# Nanobody variants at a helical surface of FlgN

The starting design was a 125-residue nanobody (VHH) that sat across several helices of the flagellar protein FlgN from Spirochaetia. All structures and changes in binding described here were predicted by computer, with nothing measured in the lab.

Target sequence: MVLELYPMGETMIFPALEKTLREQSRLVKDALTLEKDKGRAIAEANGKKLTELSGRLEGIVSAMEKAEKERIESCRRLQKQRPDLFDVKSDMRASDLMHALDLLEDQGVPVEQERDLLSLLMLDLRKLQTLNQENQNSLERASANLNSVLEQASGKDKMYHPAGKDKRKADGPSLILNATV

Starting design: QVQLVESGGGLVQPGGSLRLSCAASGFTFNLQSMNWVRQPPGKGLEWVSDISTSGKNTTYADSVEGRFTIIRDNDKKMVYLQMTSLKTEDTAVYYCARGLLFSFFWSGDIPFNYEGQGTQVTVSS

In silico complex, binder last:
């Protein structure tokens, strides 16, 4: 009688929370695909594709904001329902959920599917953020290189500002930023 | 080299207000979404707020929504956190950090790339 939540076919311990985690996993995987395509578009200097991919990523970000609100609400309900597993006074972290699964496993509850869901979600998120950082670095390098070429071509007498001395002002990055937003 | 310098922390009574500042250099500020994260005493890092590159999209942790406002100034390369209605639970070292995709997601378990010393906020009677 440790758990009132018996998944259909013994596959779900926290049905409402697991539904939101599966949606988050799907969104992270979709974002991973787009972020990989974005990396190729940056390497190919394909501004039209970058604009398209950035728009699709914004849609995924909006969907994740909604899913995260649902996750937070589900976690708060679960914390109130299960003070034996969770601290009701603190926002639930992924590590808190993992520790609750450890407690349930010690009580004989099969938790492998839930543990795998959460672990894979966090792993995929880390992969996504690593790739996102790499793409931001690549875009920044491309923008700086363009500004350097423009400054060399401009010479002293040109109307161009000494943009290289302006410490990475948005002259060139503004063009790239527009293409990615 | 990347530098993020936080300032504006201090001692304030519950219900008070503070405005934190973050001066950025060494990277293309306009290409980075920016975050505030905090570390309460004896606890891990906790995400507070995110602001998009343009400043048009902001998100907040539930614990601070309605009380804190994140603002950026791309011309000055500054990020701010306007804090009002402060609570003792807001006591922490506050850091700004360069943002990543889904930075609002499961705060405290997501790595953050903070580079500064942070600024101490203490809310006490």
């Amino acid at each position: 009688m440790v758990l009132e939540l018996y998944p259909m076919g013994e596959t779900m311990i926290f049905p409402a929370l697991e539904k939101t985690l599966r949606e988050q996993s799907r969104l992270v995987k979709d974002a991973l695909t787009l972020e990989k395509d974005k990396g190729r578009a940056i390497a190919e200097a394909n501004g039209k594709k970058l604009t398209e991919l950035s728009g699709r990523l914004e849609g995924i970000v909006s969907a994740m904001e909604k899913a995260e609100k649902e996750r937070i609400e589900s976690c708060r309900r679960l914390q109130k329902q299960r003070p034996d597993l969770f601290d009701v006074k603190s926002d639930m972290r992924a590590s808190d959920l993992m520790h609750a699964l450890d407690l349930l496993e010690d009580q004989g509850v099969p938790v492998e599917q839930e543990r795998d869901l959460l672990s894979l979600l966090m792993l995929d998120l880390r992969k996504l953020q690593t790739l996102n950082q790499e793409n931001q670095n690549s875009l920044e390098r491309a923008s700086a290189n363009l500004n350097s070429v423009l400054e060399q071509a401009s010479g002293k007498d040109k109307m161009y500002h000494p943009a290289g001395k302006d410490k990475r002002k948005a002259d060139g990055p503004s063009l790239i930023l527009n293409a990615t937003v | 080299q990347v530098q993020l310098v936080e300032s504006g922390g201090g001692l304030v009574q519950p219900g008070g207000s503070l405005r934190l500042s973050c001066a950025a250099s060494g990277f293309t500020f306009n290409l980075q979404s920016m975050n505030w994260v905090r570390q309460p005493p004896g606890k891990g890092l906790e995400w507070v707020s995110d602001i998009s590159t343009s400043g048009k999209n902001t998100t907040y942790a539930d614990s601070v929504e309605g009380r804190f406002t994140i603002i950026r100034d791309n011309d000055k390369k500054m990020v701010y956190l306007q804090m009002t209605s402060l609570k003792t639970e807001d006591t922490a070292v506050y850091y700004c950090a360069r943002g990543l995709l889904f930075s609002f997601f499961w705060s405290g378990d997501i790595p953050f790339n903070y580079e500064g010393q942070g600024t101490q906020v203490t809310v006490s009677s």

Residues are numbered sequentially along each chain, not by an antibody scheme. The binder's CDR3 loop laid L101, F102, F104, F105 and W106 against a largely hydrophobic surface that included target M64, M122, L125 and L128. In CDR1, binder T28 and Q32 hydrogen-bonded to target E140 and Q136, respectively, while binder D62 formed a salt bridge with target R76.

## Around the CDR3 patch

In trial 1, predicted binding suffered with D109→Y. Binder D109 had rested against target R93 and A94 and hydrogen-bonded to the A94 backbone. The variant could not be placed reliably, so the value of a small acidic side chain here was only an inference. The starting design was retained.

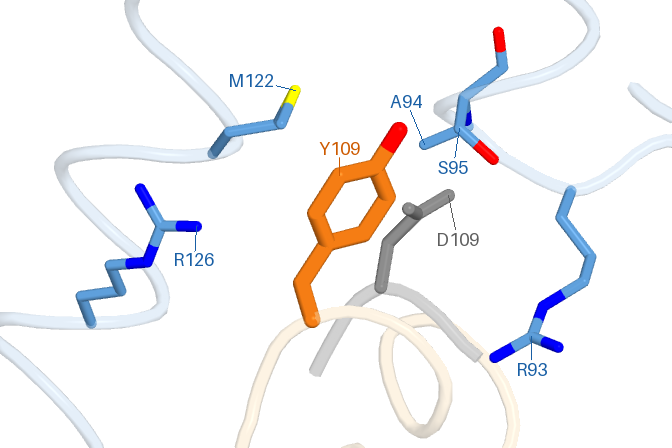
D109→Y, with the old side chain in gray, the new one in orange and target residues including R93 and A94 in blue. Throughout, dashed lines are the polar contacts of just the one model drawn; the text follows the consensus of the predictions, so the two can differ.

In trial 2, the L31→F variant's affinity was estimated to be higher than that of the starting design. Leucine had touched target L177, whereas phenylalanine lay against target L50 and L139, perhaps because its larger ring could span the two helices. Binder N57 and G99 also gained hydrogen bonds, and binder W106 reached target L118. The change was carried forward.

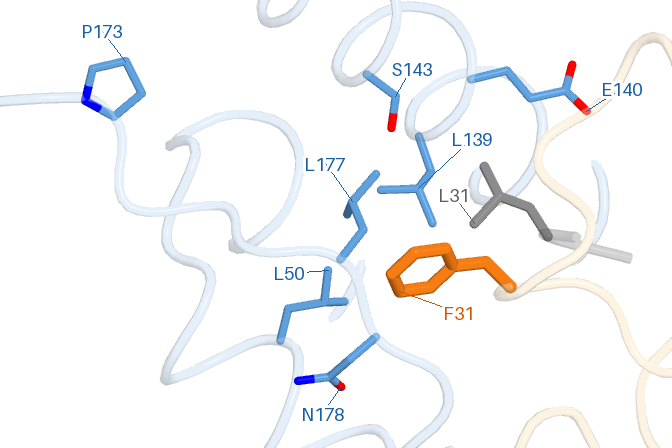
L31→F, shown with target L50, L139 and L177.

Once T53→Y and D109→R were introduced in trial 3, the nanobody was predicted to bind more weakly than the best design so far. Binder Y53 gained contact with target S54 and the G55 backbone, but the pose shifted. Binder D109 had by then formed a salt bridge with target R93, and arginine found no stable partner. Charge reversal plausibly hurt, although it was not tested alone. Neither change was kept.

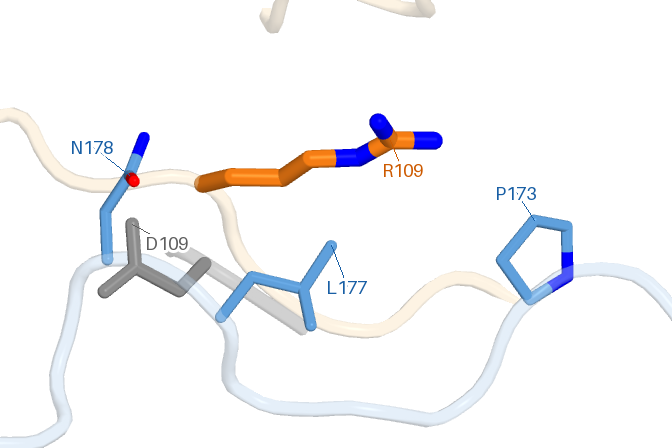
D109→R, with the old binder overlaid on the new pose near target P173, L177 and N178.

According to the predictions, T28→I with T53→P increased binding in trial 4. Both threonines had only grazed the target in the best design so far. Binder I28 now rested on target S143, and binder P53 on target E58, while binder F31 traded target L139 for S54. Closer packing or a stiffer CDR2 loop may have helped, but the credit belonged to the pair, and both were kept.

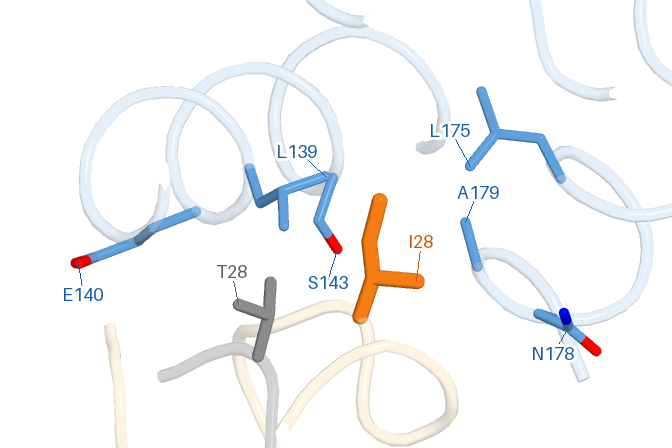
T28→I beside target L139, E140 and S143.

## The central helices and their polar border

For trial 5, F102→W with N113→Y, the computed verdict was worse. Binder F102 had nestled among target V28, A31, I60, V61, M64 and L128. Tryptophan reached N132 but lost V28, I60 and M64, suggesting that it was too bulky for this hollow. Binder Y113 also lacked the asparagine's hydrogen bond to target Q133, so either change could have been responsible. Both were dropped.

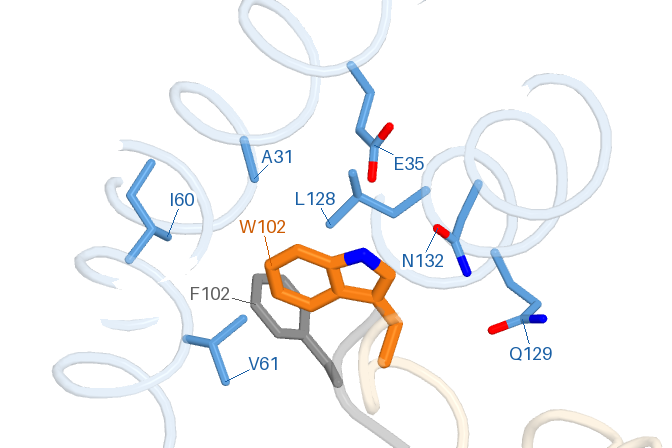
F102→W among target A31, I60, V61, L128 and N132.

In trial 6, Q32→L with T59→K appeared to compromise predicted binding severely. Binder L32 still touched target Q136 but could not hydrogen-bond as glutamine had. Binder K59 added a salt bridge to the existing contact with target E65, yet approached the like-charged target K69. The pose moved and binder L101 lost much of its hold, leaving no single clear cause. The pair was rejected.

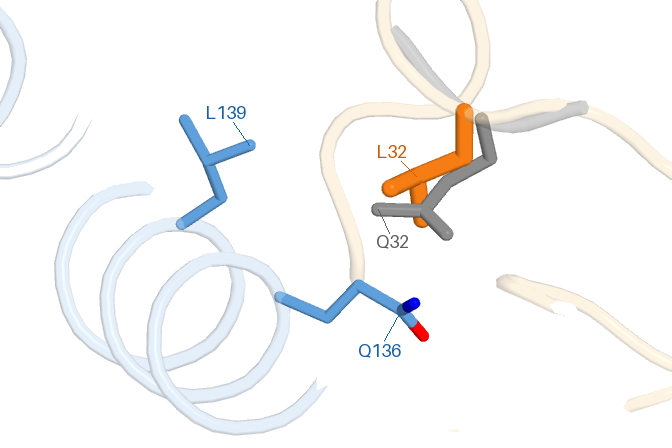
Q32→L next to target Q136 and L139.

With F104→W and F105→M in trial 7, predicted binding improved. Binder W104 kept the phenylalanine's contacts with target M64, E65 and E68 but not V61. Binder M105 kept target Q24, M64, E68 and L125 but not L121. These contacts did not explain the gain, though a broad ring beside a flexible methionine may have fitted the surface better. Both changes entered the best design so far.

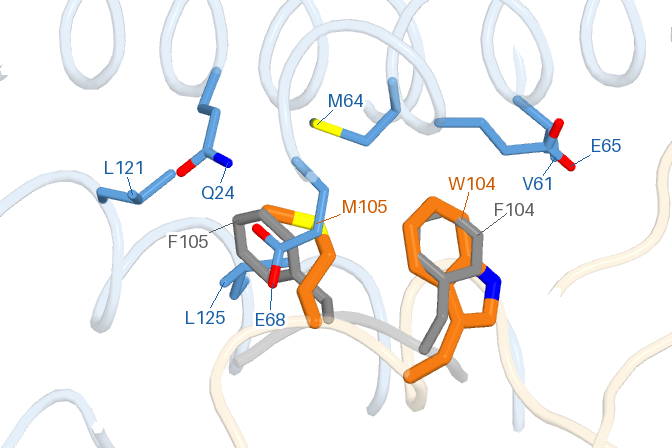
F104→W and F105→M, shown with target Q24, M64, E65, E68 and L125.

In trial 8, the affinity of the variant carrying T58→Y and R98→N was estimated to be far lower than that of the best design so far. Binder R98 had lain along target Q136 and formed a salt bridge with target E140, whereas the shorter, neutral asparagine merely brushed Q136. Binder position 58 made little contact either way. The lost charge pair was a likely cause, but the pose also shifted and binder N57 lost contacts. Neither change was retained.

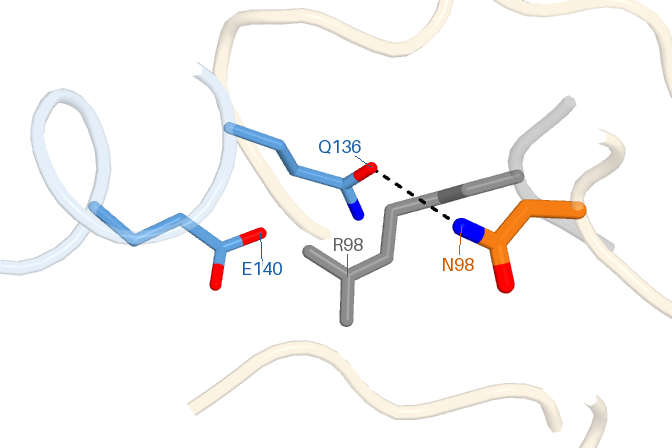
R98→N beside target Q136 and E140.

## CDR3 and CDR2 contacts

Once W106→S was introduced in trial 9, the nanobody became a far weaker predicted binder. Tryptophan had filled a pocket lined by target L21, R71, R93, A94, L97, L118 and M122, hydrogen-bonding to target Q24 and, through its backbone, to target E68. Serine scarcely reached R93, and the binder adopted a different pose. This lone change suggested that the large ring anchored the loop, and W106 stayed.

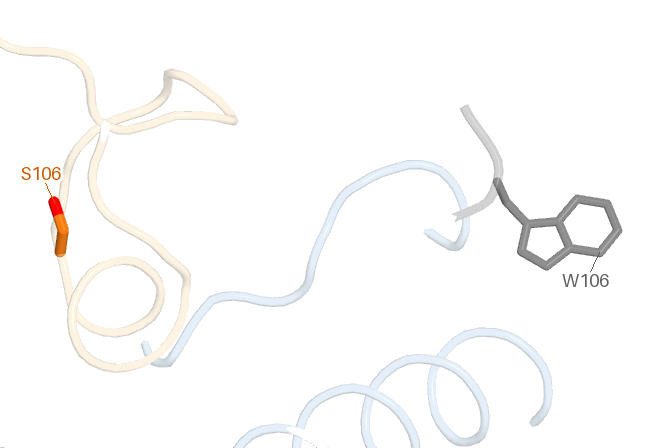
W106→S, with the old binder overlaid on the new pose and no target residue near enough to draw.

According to the modelling, S54→G with L101→D sharply decreased binding in trial 10. Binder S54 had hydrogen-bonded to target E58, while glycine made no lasting contact. Binder L101 had leaned on target L128 and N132, with backbone hydrogen bonds to target Q129 and N132. Aspartate bonded only to Q129, and the pose shifted. A charged group probably suited the surface around L128 poorly. Both changes were discarded.

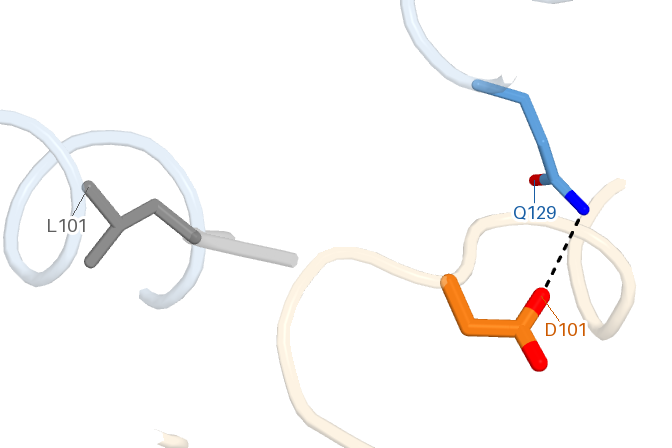
L101→D near target Q129, with the old binder overlaid on the new pose.

For trial 11, P53→I with N57→D, the prediction was far worse. Isoleucine replaced the proline's packing against target E58 with a backbone hydrogen bond. Binder N57 had bonded to the E58 backbone and touched target V61 and S62. Aspartate engaged S62 but put a negative charge near target E58 and E65. Repulsion was a reasonable explanation, though losing the proline may have contributed. The pair was set aside.

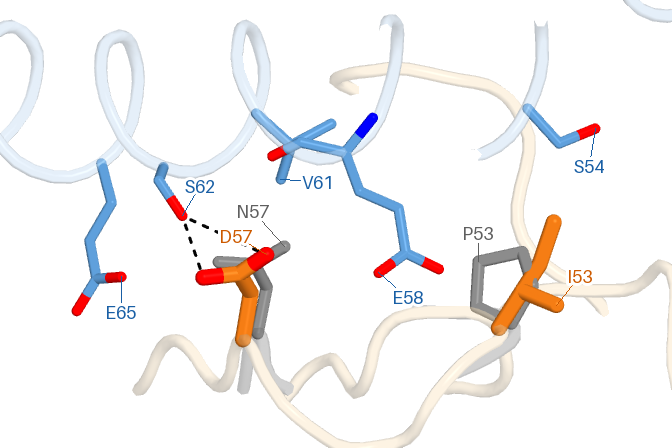
P53→I and N57→D, shown with target E58, V61, S62 and E65.

## Along the CDR loops

In trial 12, G26→A with N30→D appeared to be roughly neutral for predicted binding. Binder G26 had only skimmed target E140 and S143, and alanine had no consistent partner. Neither residue at binder position 30 held a contact, which fitted a place outside the main interface. The best design so far was unchanged.

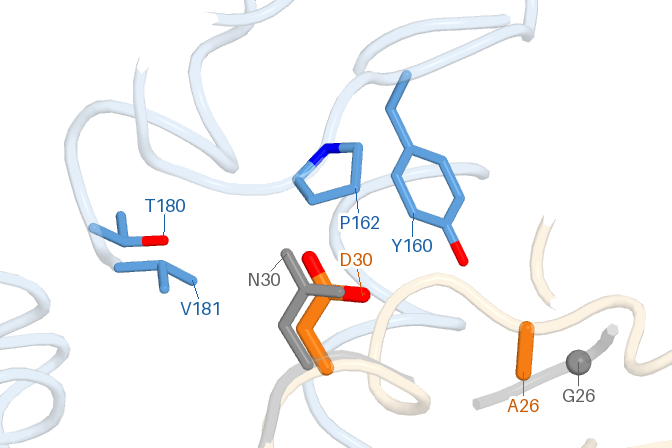
G26→A and N30→D, shown with target Y160, P162, T180 and V181.

As for M105→N in trial 13, predicted binding suffered greatly. Methionine had sat among target Q24, M64, E68 and L125, and no dependable pose emerged for the variant. Since phenylalanine had also occupied this site, it probably called for hydrophobic bulk that a short, polar asparagine could not supply. M105 was retained.

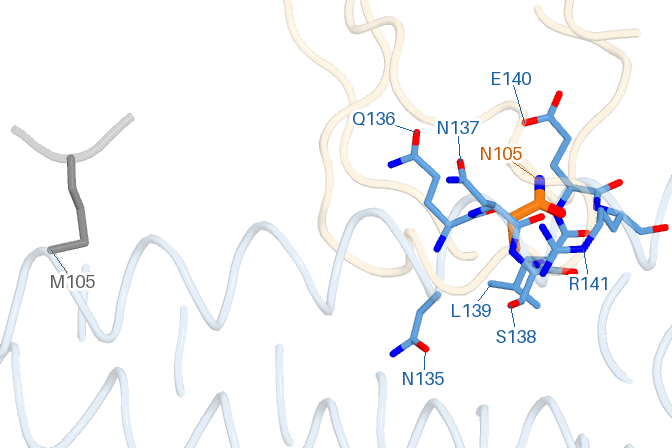
M105→N, with the variant overlaid on the earlier design's pose and target N135 through R141 drawn.

In trial 14, the variant with L101→H and S107→W had a much lower estimated affinity than the best design so far. Histidine lost the leucine's packing and backbone hydrogen bonds. Binder S107 had hardly touched the target loop at D91 to R93, whereas W107 contacted target L21, Q24, A94, L118 and M122, among others. These had been partners of binder W106, so the two rings may have competed for one pocket. The effects could not be separated, and neither change was kept.

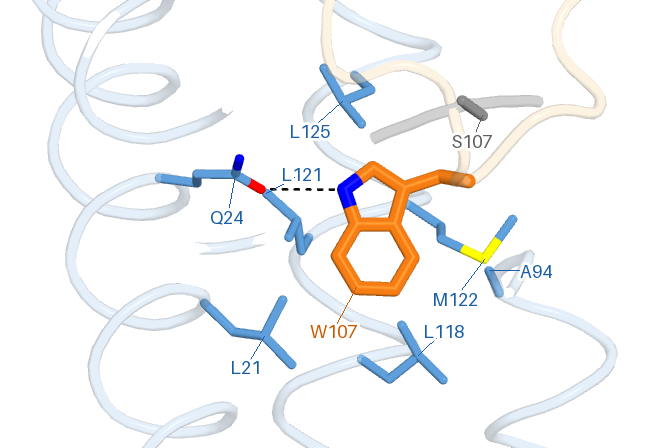
S107→W, with the old binder overlaid on the new pose among target L21, Q24, A94, L118 and M122.

Once N30→D was introduced alone in trial 15, the nanobody was predicted to bind about as tightly as before. Asparagine had lacked a regular partner, and aspartate only grazed target G172 and P173. This implied that G26→A had also mattered little in trial 12. The change was not adopted.

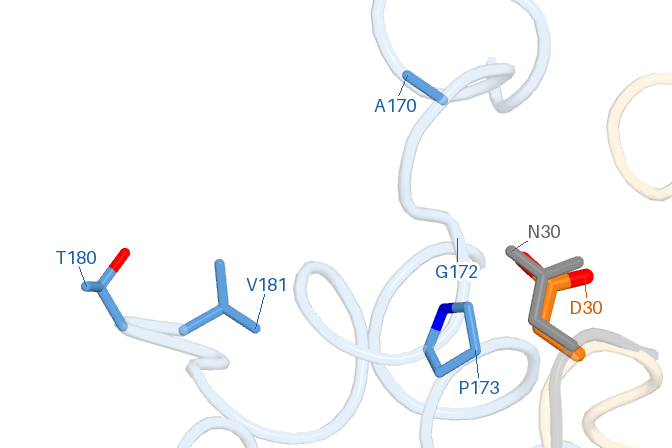
N30→D near target A170, G172 and P173.

According to the predictions, S54→G with S103→N left binding essentially unaffected in trial 16. Glycine lost the serine's side-chain hydrogen bond to target E58 but kept the backbone one. Binder position 103 made only glancing contact with target Q129 before and after. Neither change was kept, but the tolerance of glycine here pointed to L101→D as the likelier problem in trial 10.

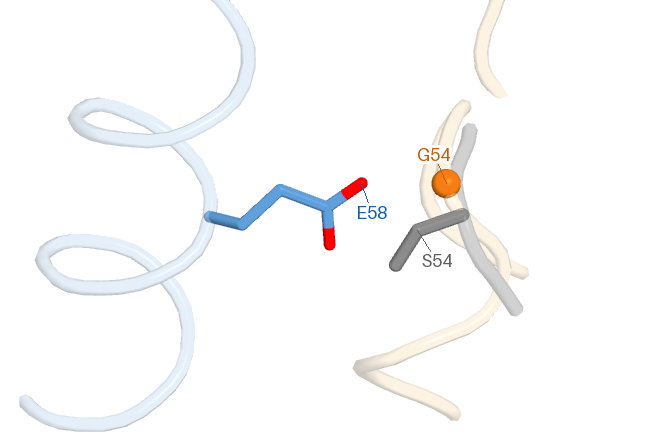
S54→G beside target E58.

## The whole interface

The best design overall came from trial 7 and carried T28→I, L31→F, T53→P, F104→W and F105→M. It was predicted to bind far better than the start, with a confidently modelled interface.

Final design: QVQLVESGGGLVQPGGSLRLSCAASGFIFNFQSMNWVRQPPGKGLEWVSDISPSGKNTTYADSVEGRFTIIRDNDKKMVYLQMTSLKTEDTAVYYCARGLLFSWMWSGDIPFNYEGQGTQVTVSS

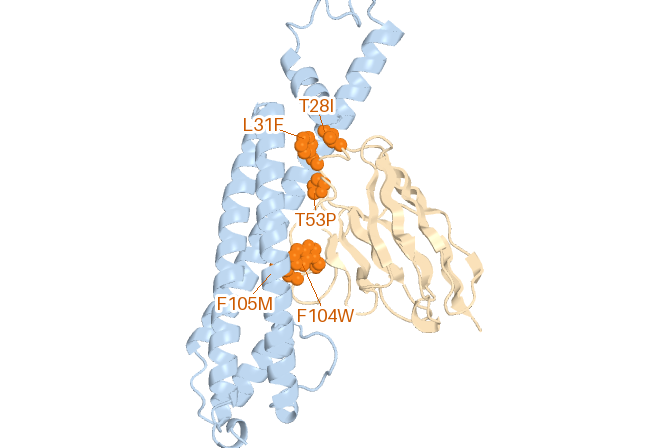
The final complex, with the target in pale blue, the binder in pale orange and side chains that differ from the start as orange spheres.

The predictions favored a hydrophobic CDR3 at the heart of the interface. That meant leucine at binder position 101 against target L128, phenylalanine at 102 in the hollow by target V28 and M64, and tryptophan at 104 paired with methionine at 105. Tryptophan at 106 filled the pocket by target L21 and M122. Single changes gave the clearest evidence for bulk at 105 and 106, and for phenylalanine over leucine at 31.

Around that core, the favored design combined binder I28 and P53 with complementary polar groups: binder R98 facing target E140, binder Q32 and N113 bonding to target Q136, and a neutral binder N57 beside target E58. Most of these preferences rested on paired changes, as did the case against tryptophan at binder 102 or 107. The predictions also argued against small polar residues at 105 or 106, polar or charged ones at 101, a negative charge at 57, and replacing binder D109 with tyrosine or arginine.